Side-chain replacements in an antibody Fv against a VOC family protein

The starting design is an antibody Fv modelled against a VOC family protein from Parasphingorhabdus. It sits over a helix of the target and the loop that follows, and reaches across to a second helix. The structures and binding effects described here all come from computation, and none has been measured in an experiment.

Target: MITGLHHVQLAMPEAGEEQAREFYSELLDIPERTKPATLQANGGCWFEKEQVRVHLGIERDFRPAKKAHPAFQASDFHNLMEKLKNAGYRIQSAEPVDHHSRFFVNDPFGNRIEFINAESEF

Starting design: VH: QVQLVQSGAEVKKPGASVKVSCKASGYKFKFRRINWVRQAPRQGLEWMGMILPLFDETRYAQKFKDRVTMTRDTSTSTVYMELSSLRSEDTAVYYCARLFLLDDEDGSDYWGQGTLVTVSS VL: DIVMTQTPLSLSVTPGQPASISCRSSESLKEIAGLTFFYWYLHKPGQPPQLLIYLVSNRASGVPDRFSGSGSGTDFTLKISRVEAEDVGVYYCMQDEDFTITFGGGTKVEIK

Predicted structure:
Amino acid sequence: MITGLHHVQLAMPEAGEEQAREFYSELLDIPERTKPATLQANGGCWFEKEQVRVHLGIERDFRPAKKAHPAFQASDFHNLMEKLKNAGYRIQSAEPVDHHSRFFVNDPFGNRIEFINAESEF
Amino acid sequence: QVQLVQSGAEVKKPGASVKVSCKASGYKFKFRRINWVRQAPRQGLEWMGMILPLFDETRYAQKFKDRVTMTRDTSTSTVYMELSSLRSEDTAVYYCARLFLLDDEDGSDYWGQGTLVTVSS
Amino acid sequence: DIVMTQTPLSLSVTPGQPASISCRSSESLKEIAGLTFFYWYLHKPGQPPQLLIYLVSNRASGVPDRFSGSGSGTDFTLKISRVEAEDVGVYYCMQDEDFTITFGGGTKVEIK
């Protein structure tokens, strides 16, 4: 029986760790967590804050998916959107879902990331 | 606490170039774009372009794209605007600006103090 | 580039009377997650431009509540319910939708 979503695994090309830290840790405020020693030889980065767990693994011949993506719930949703826009990320609008506003951003590697306003709108 | 401090006034001859600096402090420089806006005497505000420090990317208004270059130095948190082939019409006050975001306190921009560039024979 | 057209070009207003300034964009401005990146500025000689209204209808810090903004799509309005002497200057609309900012041509507000 499934009790929850433990983490999301995304991929990036080799030597992507610095850009991953800039996006997920510095900009999105999801702190990096040191990987277990047994997994460090694989490279990559883990970003974890409370129940949010995002793992970036290195993938040779990486190609971002065009449709598949994680969706994050965001508090201070509009602040986050403007922060991303003014850092230079392209905000891609979308129709609300179940009265929740949302937008998409591509991470530095082209991974499609959805952000959903944690608060509903009428 | 956020400040944008510009270089001092300049007097130039037609055909010369001018390079105005804008030093930013009090925030994470690489995550906020900087815009350049000018106003010539008795004229409206003109957006010249912007720079995105994180990506080292620029966008220029069509009017200026052949004469303007914007650069940044992340180690000094400074942006530069260089305008070449100066004409008398380029006499203006030049501003750098970091525009308001909702994450900033209650809706305030931060503008440099302005740099007067005078182009005369 | 999106062209922003302001009307009127100038206003001469009796102190205490209302004023209204219109701004029309050449293209419909997008609503991105409920936000439209449209702004009003006041520019007085010798000072940097002062932000008055952000995201269509929100007053910037320190801006009196006699100022209000509204609009959507291509049509936006700034209203001053009672014009005072310190409101003299040139008002500009501005859009910032796609990293290419454009200002309106300006509306000069004077006291009769």
């Amino acid at each position: 029986m499934i009790t929850g979503l433990h983490h999301v695994q995304l991929a990036m090309p080799e030597a992507g760790e610095e850009q991953a830290r800039e996006f997920y840790s510095e900009l999105l405020d999801i702190p990096e967590r040191t990987k277990p020693a047994t997994l460090q030889a694989n490279g990559g980065c883990w970003f974890e804050k409370e129940q949010v767990r995002v793992h970036l693994g290195i993938e040779r011949d990486f190609r971002p998916a065009k449709k598949a993506h994680p969706a994050f719930q965001a508090s201070d949703f509009h602040n986050l959107m403007e922060k991303l826009k003014n850092a230079g990320y392209r905000i891609q609008s979308a129709e609300p879902v179940d009265h929740h506003s949302r937008f998409f951003v591509n991470d530095p590697f082209g991974n499609r990331i959805e952000f959903i306003n944690a608060e509903s709108e009428f | 606490q956020v400040q944008l401090v510009q270089s001092g006034a300049e007097v130039k001859k037609p055909g010369a170039s001018v390079k105005v600096s804008c030093k930013a402090s009090g925030y994470k420089f690489k995550f906020r774009r900087i815009n350049w806006v000018r106003q010539a005497p008795r004229q409206g505000l003109e957006w010249m372009g912007m720079i995105l420090p994180l990506f080292d990317e620029t966008r220029y208004a069509q009017k200026f794209k052949d004469r303007v270059t914007m650069t940044r130095d992340t180690s000094t948190s400074t942006v530069y605007m260089e305008l070449s082939s100066l004409r008398s019409e380029d006499t203006a006050v030049y501003y750098c600006a970091r525009l308001f975001l909702l994450d900033d306190e209650d809706g305030s921009d931060y503008w440099g103090q302005g740099t007067l560039v005078t182009v005369s024979s | 580039d999106i062209v922003m057209t302001q009307t009127p070009l100038s206003l001469s207003v009796t102190p205490g009377q209302p004023a209204s300034i219109s701004c029309r964009s050449s293209e419909s401005l997008k609503e991105i997650a409920g936000l439209t990146f449209f702004y009003w500025y006041l520019h007085k000689p010798g000072q940097p431009p002062q932000l008055l209204i952000y995201l269509v209808s929100n007053r910037a810090s320190g801006v009196p509540d006699r100022f209000s903004g509204s609009g959507s799509g291509t049509d936006f309005t700034l209203k001053i319910s009672r014009v005072e002497a310190e409101d003299v200057g040139v008002y500009y609309c501005m859009q910032d939708e796609d990293f290419t900012i454009t200002f309106g041509g300006g509306t000069k507000v004077e006291i009769k």

Numbering is sequential along each chain, with antibody residues marked heavy or light. Heavy CDR-H3 and the light chain share the target helix around Glu82 and Lys85. CDR-H2 covers target Gly88 and Tyr89 in the loop, and CDR-H1 meets target Glu22, Glu26 and Leu27 on the second helix. Each mutant is made from the best design so far and compared with it.

What does heavy p.Leu54Trp, in CDR-H2, do to binding?

Prediction: A large loss. Heavy Leu54 rests against target Tyr89, whereas the tryptophan mutant cannot be placed reliably on the target. The bulky indole may not fit, though there are no dependable new contacts to confirm this. Leucine stays.

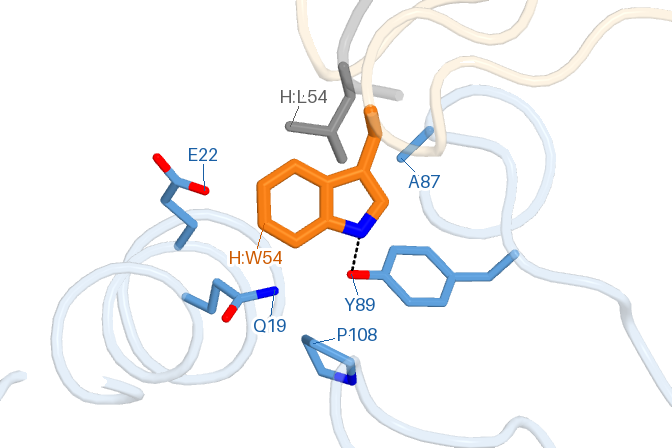
Heavy p.Leu54Trp is shown with the old side chain in gray, the new one in orange, and target Gln19, Glu22, Ala87, Tyr89 and Pro108 in blue. The close-ups each come from a single predicted structure, whose polar contacts are dashed; the text goes by what most predictions agree on, which may be fewer bonds.

How does a mutant fare with two new tyrosines, heavy p.Lys30Tyr in CDR-H1 and light p.Phe37Tyr in CDR-L1?

Prediction: It ranks far lower, and neither replacement is kept. Heavy Lys30 forms salt bridges with target Glu22 and Glu26, and light Phe37 lies against target Lys85. One replacement removes a charge and the other adds a hydroxyl, but the mutant's binding arrangement is uncertain and their effects cannot be separated.

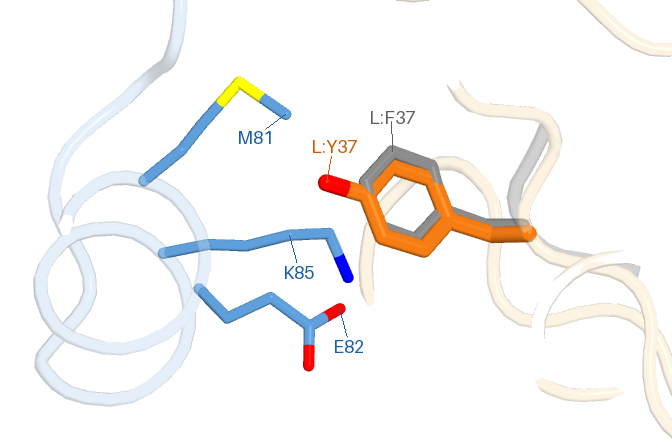
Light p.Phe37Tyr is shown with target Met81, Glu82 and Lys85.

What about heavy p.Lys30Leu on its own?

Prediction: The ranking is essentially unchanged. Leucine gives up both salt bridges and only grazes target Glu22. However, heavy Lys28 now pairs with target Glu26, and heavy Phe31 gains contact with target Glu22, so these neighbours plausibly compensate. The starting design remains the best so far.

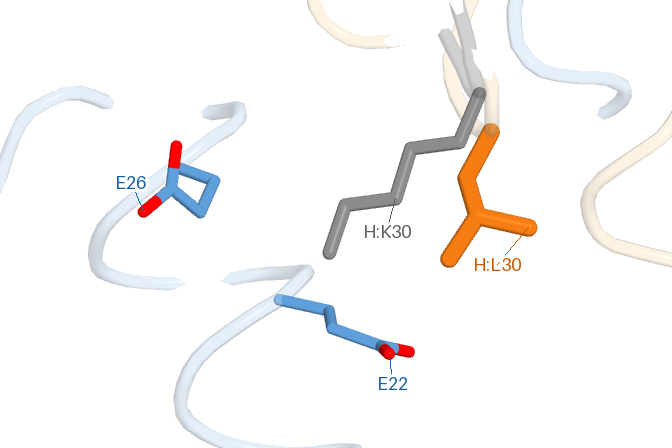
Heavy p.Lys30Leu is shown beside target Glu22 and Glu26.

Suppose CDR-H3 takes heavy p.Leu101Met and heavy p.Leu102Ser together. Which way does the ranking go?

Prediction: This mutant ranks higher. Heavy Met101 keeps the leucine's contacts with target Glu82 and Asn86, and its longer, flexible chain also reaches target Lys83. Heavy Ser102 gives up packing against target His78, Asn79 and Glu82, but retains the backbone hydrogen bond to that glutamate and adds one through its side chain. A small hydroxyl donor may suit the carboxylate, although either replacement could account for the gain. Both are carried forward.

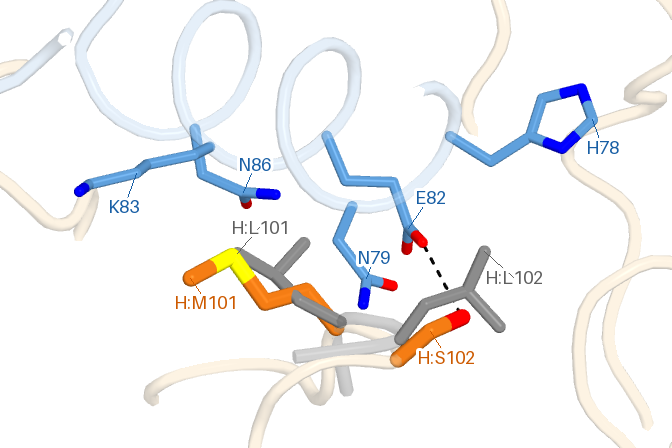
Heavy p.Leu101Met and p.Leu102Ser are shown with target His78, Asn79, Glu82, Lys83 and Asn86.

On that background, what follows from heavy p.Lys30Asn with heavy p.Met101His?

Prediction: The pair is expected to weaken binding greatly and is dropped. Asparagine cannot form the lysine's salt bridges, and a rigid imidazole may not follow methionine along target Glu82, Lys83 and Asn86. No reliable complex emerges. The earlier tolerance of leucine at heavy position 30 suggests that lost charge alone is not the explanation.

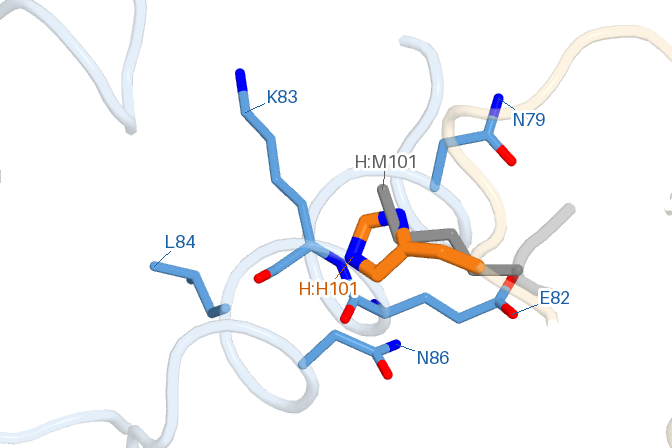
Heavy p.Met101His, laid onto the earlier design's pose, is shown with target Asn79, Glu82, Lys83, Leu84 and Asn86.

What happens when heavy p.Phe55His exchanges one ring for another in CDR-H2?

Prediction: A large loss, so phenylalanine stays. Heavy Phe55 covers target Gly88 and Tyr89, while histidine only brushes the tyrosine. Heavy Leu54 loses its contact with that tyrosine too. The smaller, more polar ring seems unable to hold this hydrophobic patch together.

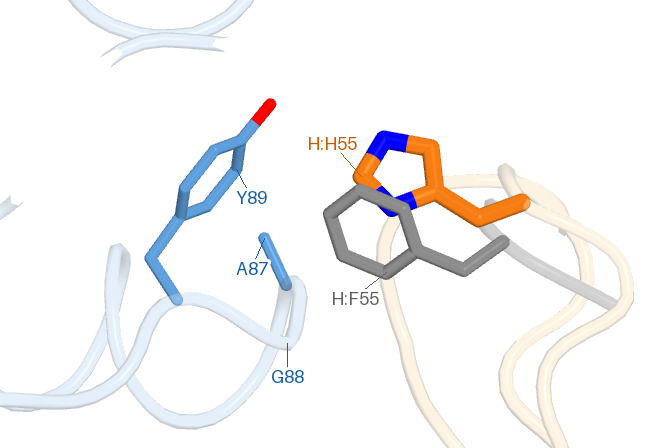
Heavy p.Phe55His is shown with target Ala87, Gly88 and Tyr89.

Where does heavy p.Arg33Trp, in CDR-H1, rank?

Prediction: Far lower, and arginine is retained. Heavy Arg33 sits near the like charge of target Lys85, but it also hydrogen bonds to target Asn86 through both backbone and side chain. The mutant has no well-defined placement. Lost hydrogen bonding or added bulk may outweigh any relief from repulsion.

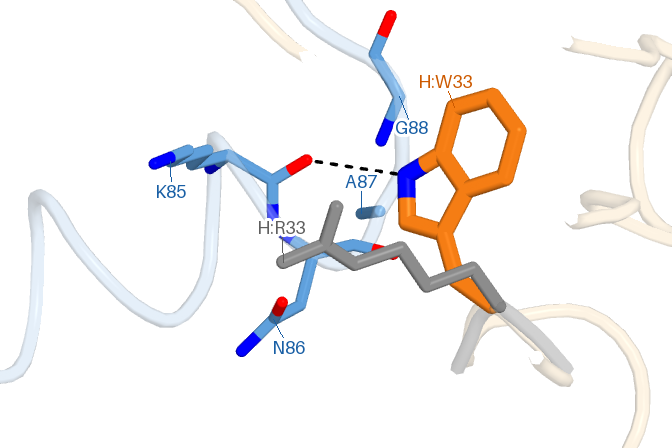
Heavy p.Arg33Trp is shown with target Lys85, Asn86, Ala87 and Gly88.

How does the interface respond to an isomer, heavy p.Leu54Ile?

Prediction: Modelled binding is much weaker. Isoleucine loses the leucine's contact with target Tyr89 and makes only glancing contact with target Glu22 and Ala87. Taken with the tryptophan mutant, this suggests that the position depends on leucine's shape as well as its hydrophobicity. Leucine stays.

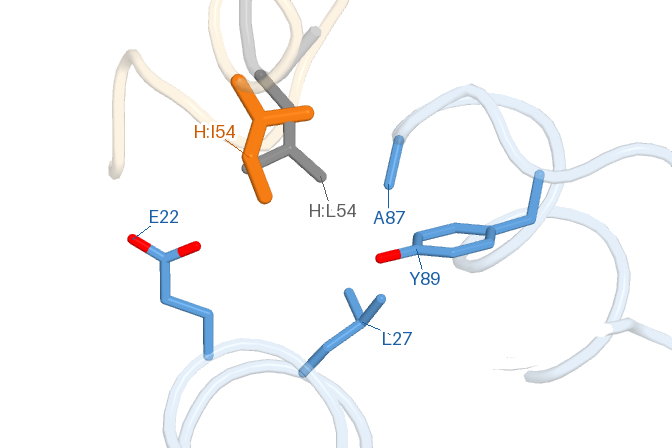
Heavy p.Leu54Ile is shown with target Glu22, Leu27, Ala87 and Tyr89.

What comes of combining heavy p.Phe55Ile with light p.Ile32Glu in CDR-L1?

Prediction: The mutant ranks far lower and is set aside. It removes the aromatic ring over target Gly88 and Tyr89, and puts a charge where light Ile32 loosely touches target Met81, Ile91 and Ser93. Either could be costly, and the modelled complex is too uncertain to say which.

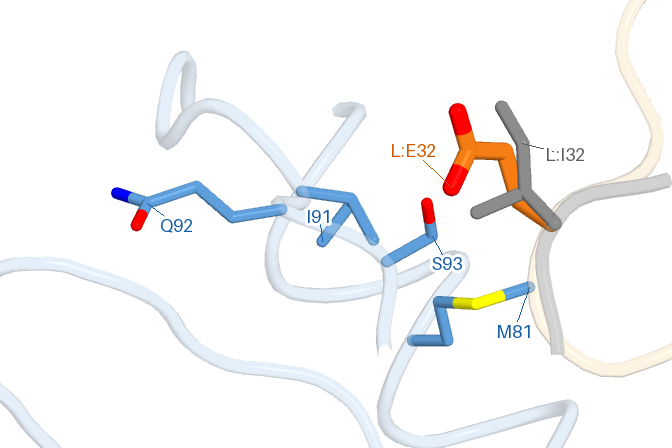
Light p.Ile32Glu is shown with target Met81, Ile91, Gln92 and Ser93.

Consider heavy p.Phe31Asn in CDR-H1 with heavy p.Ser102Asp in CDR-H3. What is their joint effect?

Prediction: A large loss, and neither is adopted. Heavy Phe31 supplies a broad nonpolar face to target Glu26 and Leu27, which asparagine lacks. Aspartate puts a negative charge where serine donates a hydrogen bond to target Glu82. Both are plausible penalties, but there is no trustworthy structure to check them against.

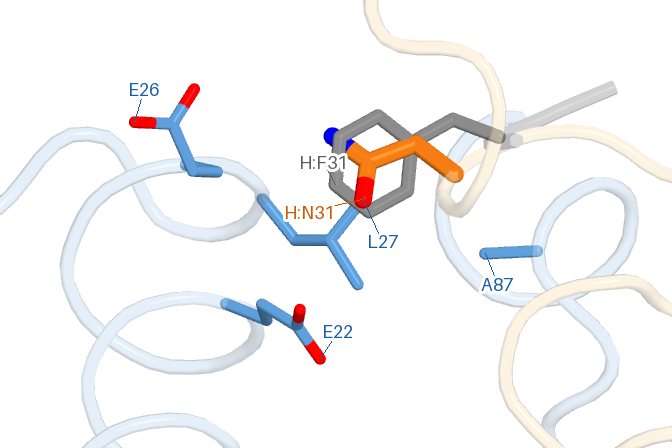
Heavy p.Phe31Asn is shown with target Glu22, Glu26, Leu27 and Ala87.

What do two arginines do, heavy p.Lys30Arg and heavy p.Ser102Arg?

Prediction: The mutant ranks lower and is not kept. Heavy Arg30 preserves the salt bridges to target Glu22 and Glu26. Heavy Arg102 keeps the backbone hydrogen bond to target Glu82 and leans against that residue, but loses the serine's side-chain bond without forming a salt bridge. That exchange may explain the loss, though neither replacement is tested alone.

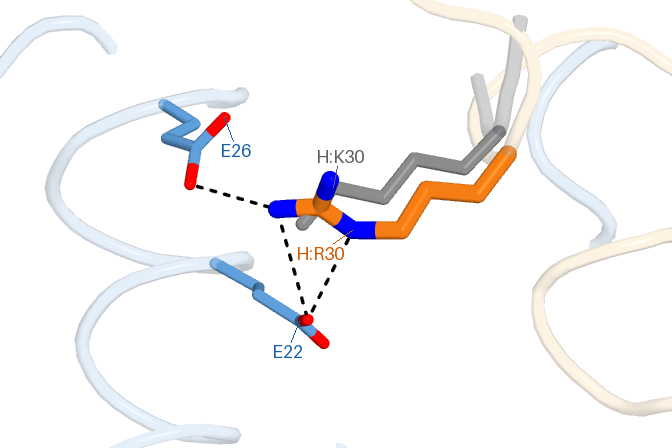
Heavy p.Lys30Arg is shown beside target Glu22 and Glu26.

How does heavy p.Phe55Thr fare alongside heavy p.Met101His?

Prediction: Together they are predicted to weaken binding sharply, and both are discarded. Threonine is much smaller than the ring covering target Gly88 and Tyr89, and histidine again replaces the flexible methionine on the target helix. The new contacts cannot be established. Every replacement of heavy Phe55 has come with a large loss, but the histidine may contribute here too.

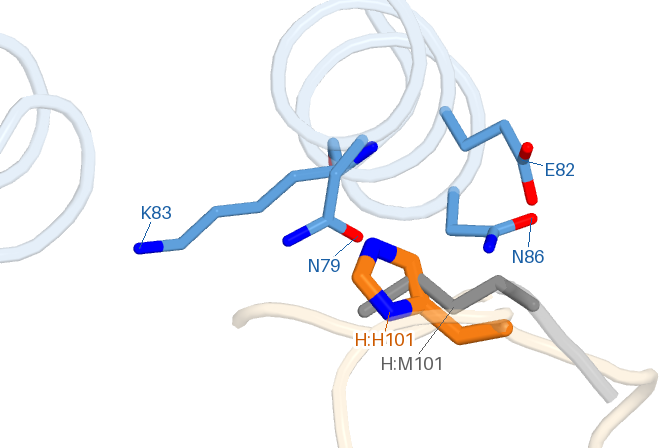
Heavy p.Met101His is shown with target Asn79, Glu82, Lys83 and Asn86.

What is the effect of heavy p.Leu52Ile in CDR-H2?

Prediction: A gain, making this the best design so far. Isoleucine lies against target Gly88 just as leucine does, while heavy Arg33 adds packing against target Asn86. Branching nearer the backbone may help neighbouring side chains settle. The same exchange is costly at heavy position 54, so its value depends on the surroundings.

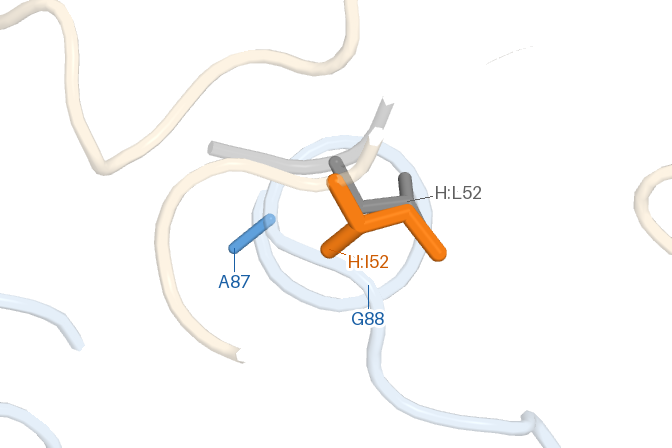
Heavy p.Leu52Ile is shown with target Ala87 and Gly88.

And what of heavy p.Thr58Ala in CDR-H2 with heavy p.Asp103Gln in CDR-H3?

Prediction: The pair is predicted to strengthen binding, and both are kept. Heavy position 58 has no consistent target contact before or after, and heavy Gln103 touches target Asn79 as the aspartate does. Heavy Lys30 even loses its packing against target Glu22 and its salt bridge to target Glu26. These contacts do not explain the gain. Removing a negative charge from the loop facing target Glu82 might help, but neither replacement is isolated.

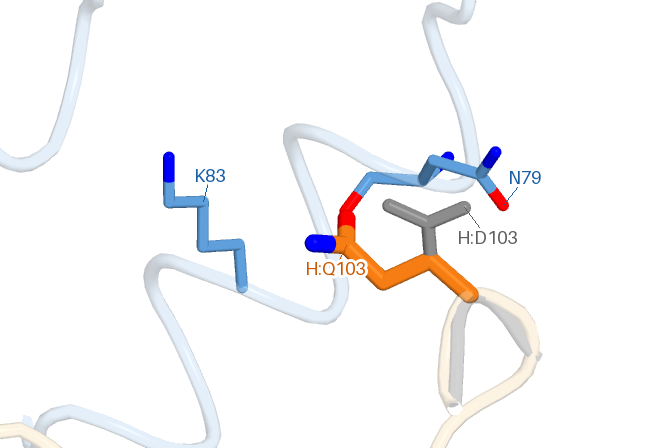
Heavy p.Asp103Gln is shown with target Asn79 and Lys83.

This mutant is the best design overall, ranking far higher than the start and having a confidently predicted interface. It carries p.Leu52Ile, p.Thr58Ala, p.Leu101Met, p.Leu102Ser and p.Asp103Gln, all in the heavy chain.

Final design: VH: QVQLVQSGAEVKKPGASVKVSCKASGYKFKFRRINWVRQAPRQGLEWMGMIIPLFDEARYAQKFKDRVTMTRDTSTSTVYMELSSLRSEDTAVYYCARLFMSQDEDGSDYWGQGTLVTVSS VL: DIVMTQTPLSLSVTPGQPASISCRSSESLKEIAGLTFFYWYLHKPGQPPQLLIYLVSNRASGVPDRFSGSGSGTDFTLKISRVEAEDVGVYYCMQDEDFTITFGGGTKVEIK

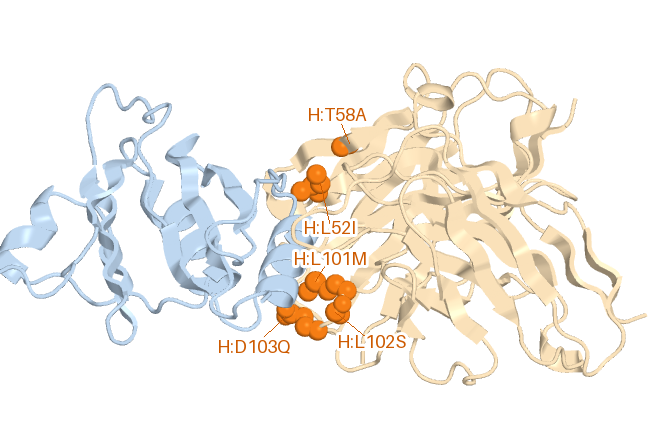
The whole final complex is shown with the target in pale blue, the binder in pale orange, and side chains that differ from the start as orange spheres.

What, then, does this target want from a binder? At target Gly88 and Tyr89, the predictions favor closely fitted hydrophobic side chains: heavy Ile52, Leu54 and Phe55. Along the adjoining helix, they favor heavy Arg33 hydrogen bonding to target Asn86, and flexible heavy Met101 paired with small heavy Ser102, a donor to target Glu82. Neutral heavy Gln103 is favored in combination with heavy Ala58.

The unchanged light chain supplies nonpolar contacts around target Met81, sets light Phe37 and Phe99 against target Lys85, and pairs light Asp96 and Asp98 with target Lys85 and Arg90, respectively. On the second helix, heavy Phe31 provides packing and heavy Lys28 and Lys30 meet the glutamates, although the charge at heavy position 30 appears dispensable.

The predictions argue against reshaping heavy Leu54, making heavy Phe55 smaller or more polar, and putting tryptophan at heavy position 33. With less certainty, since these appear only in paired replacements, they also disfavor asparagine at heavy position 31, histidine at heavy position 101, either charge at heavy position 102, and glutamate at light position 32.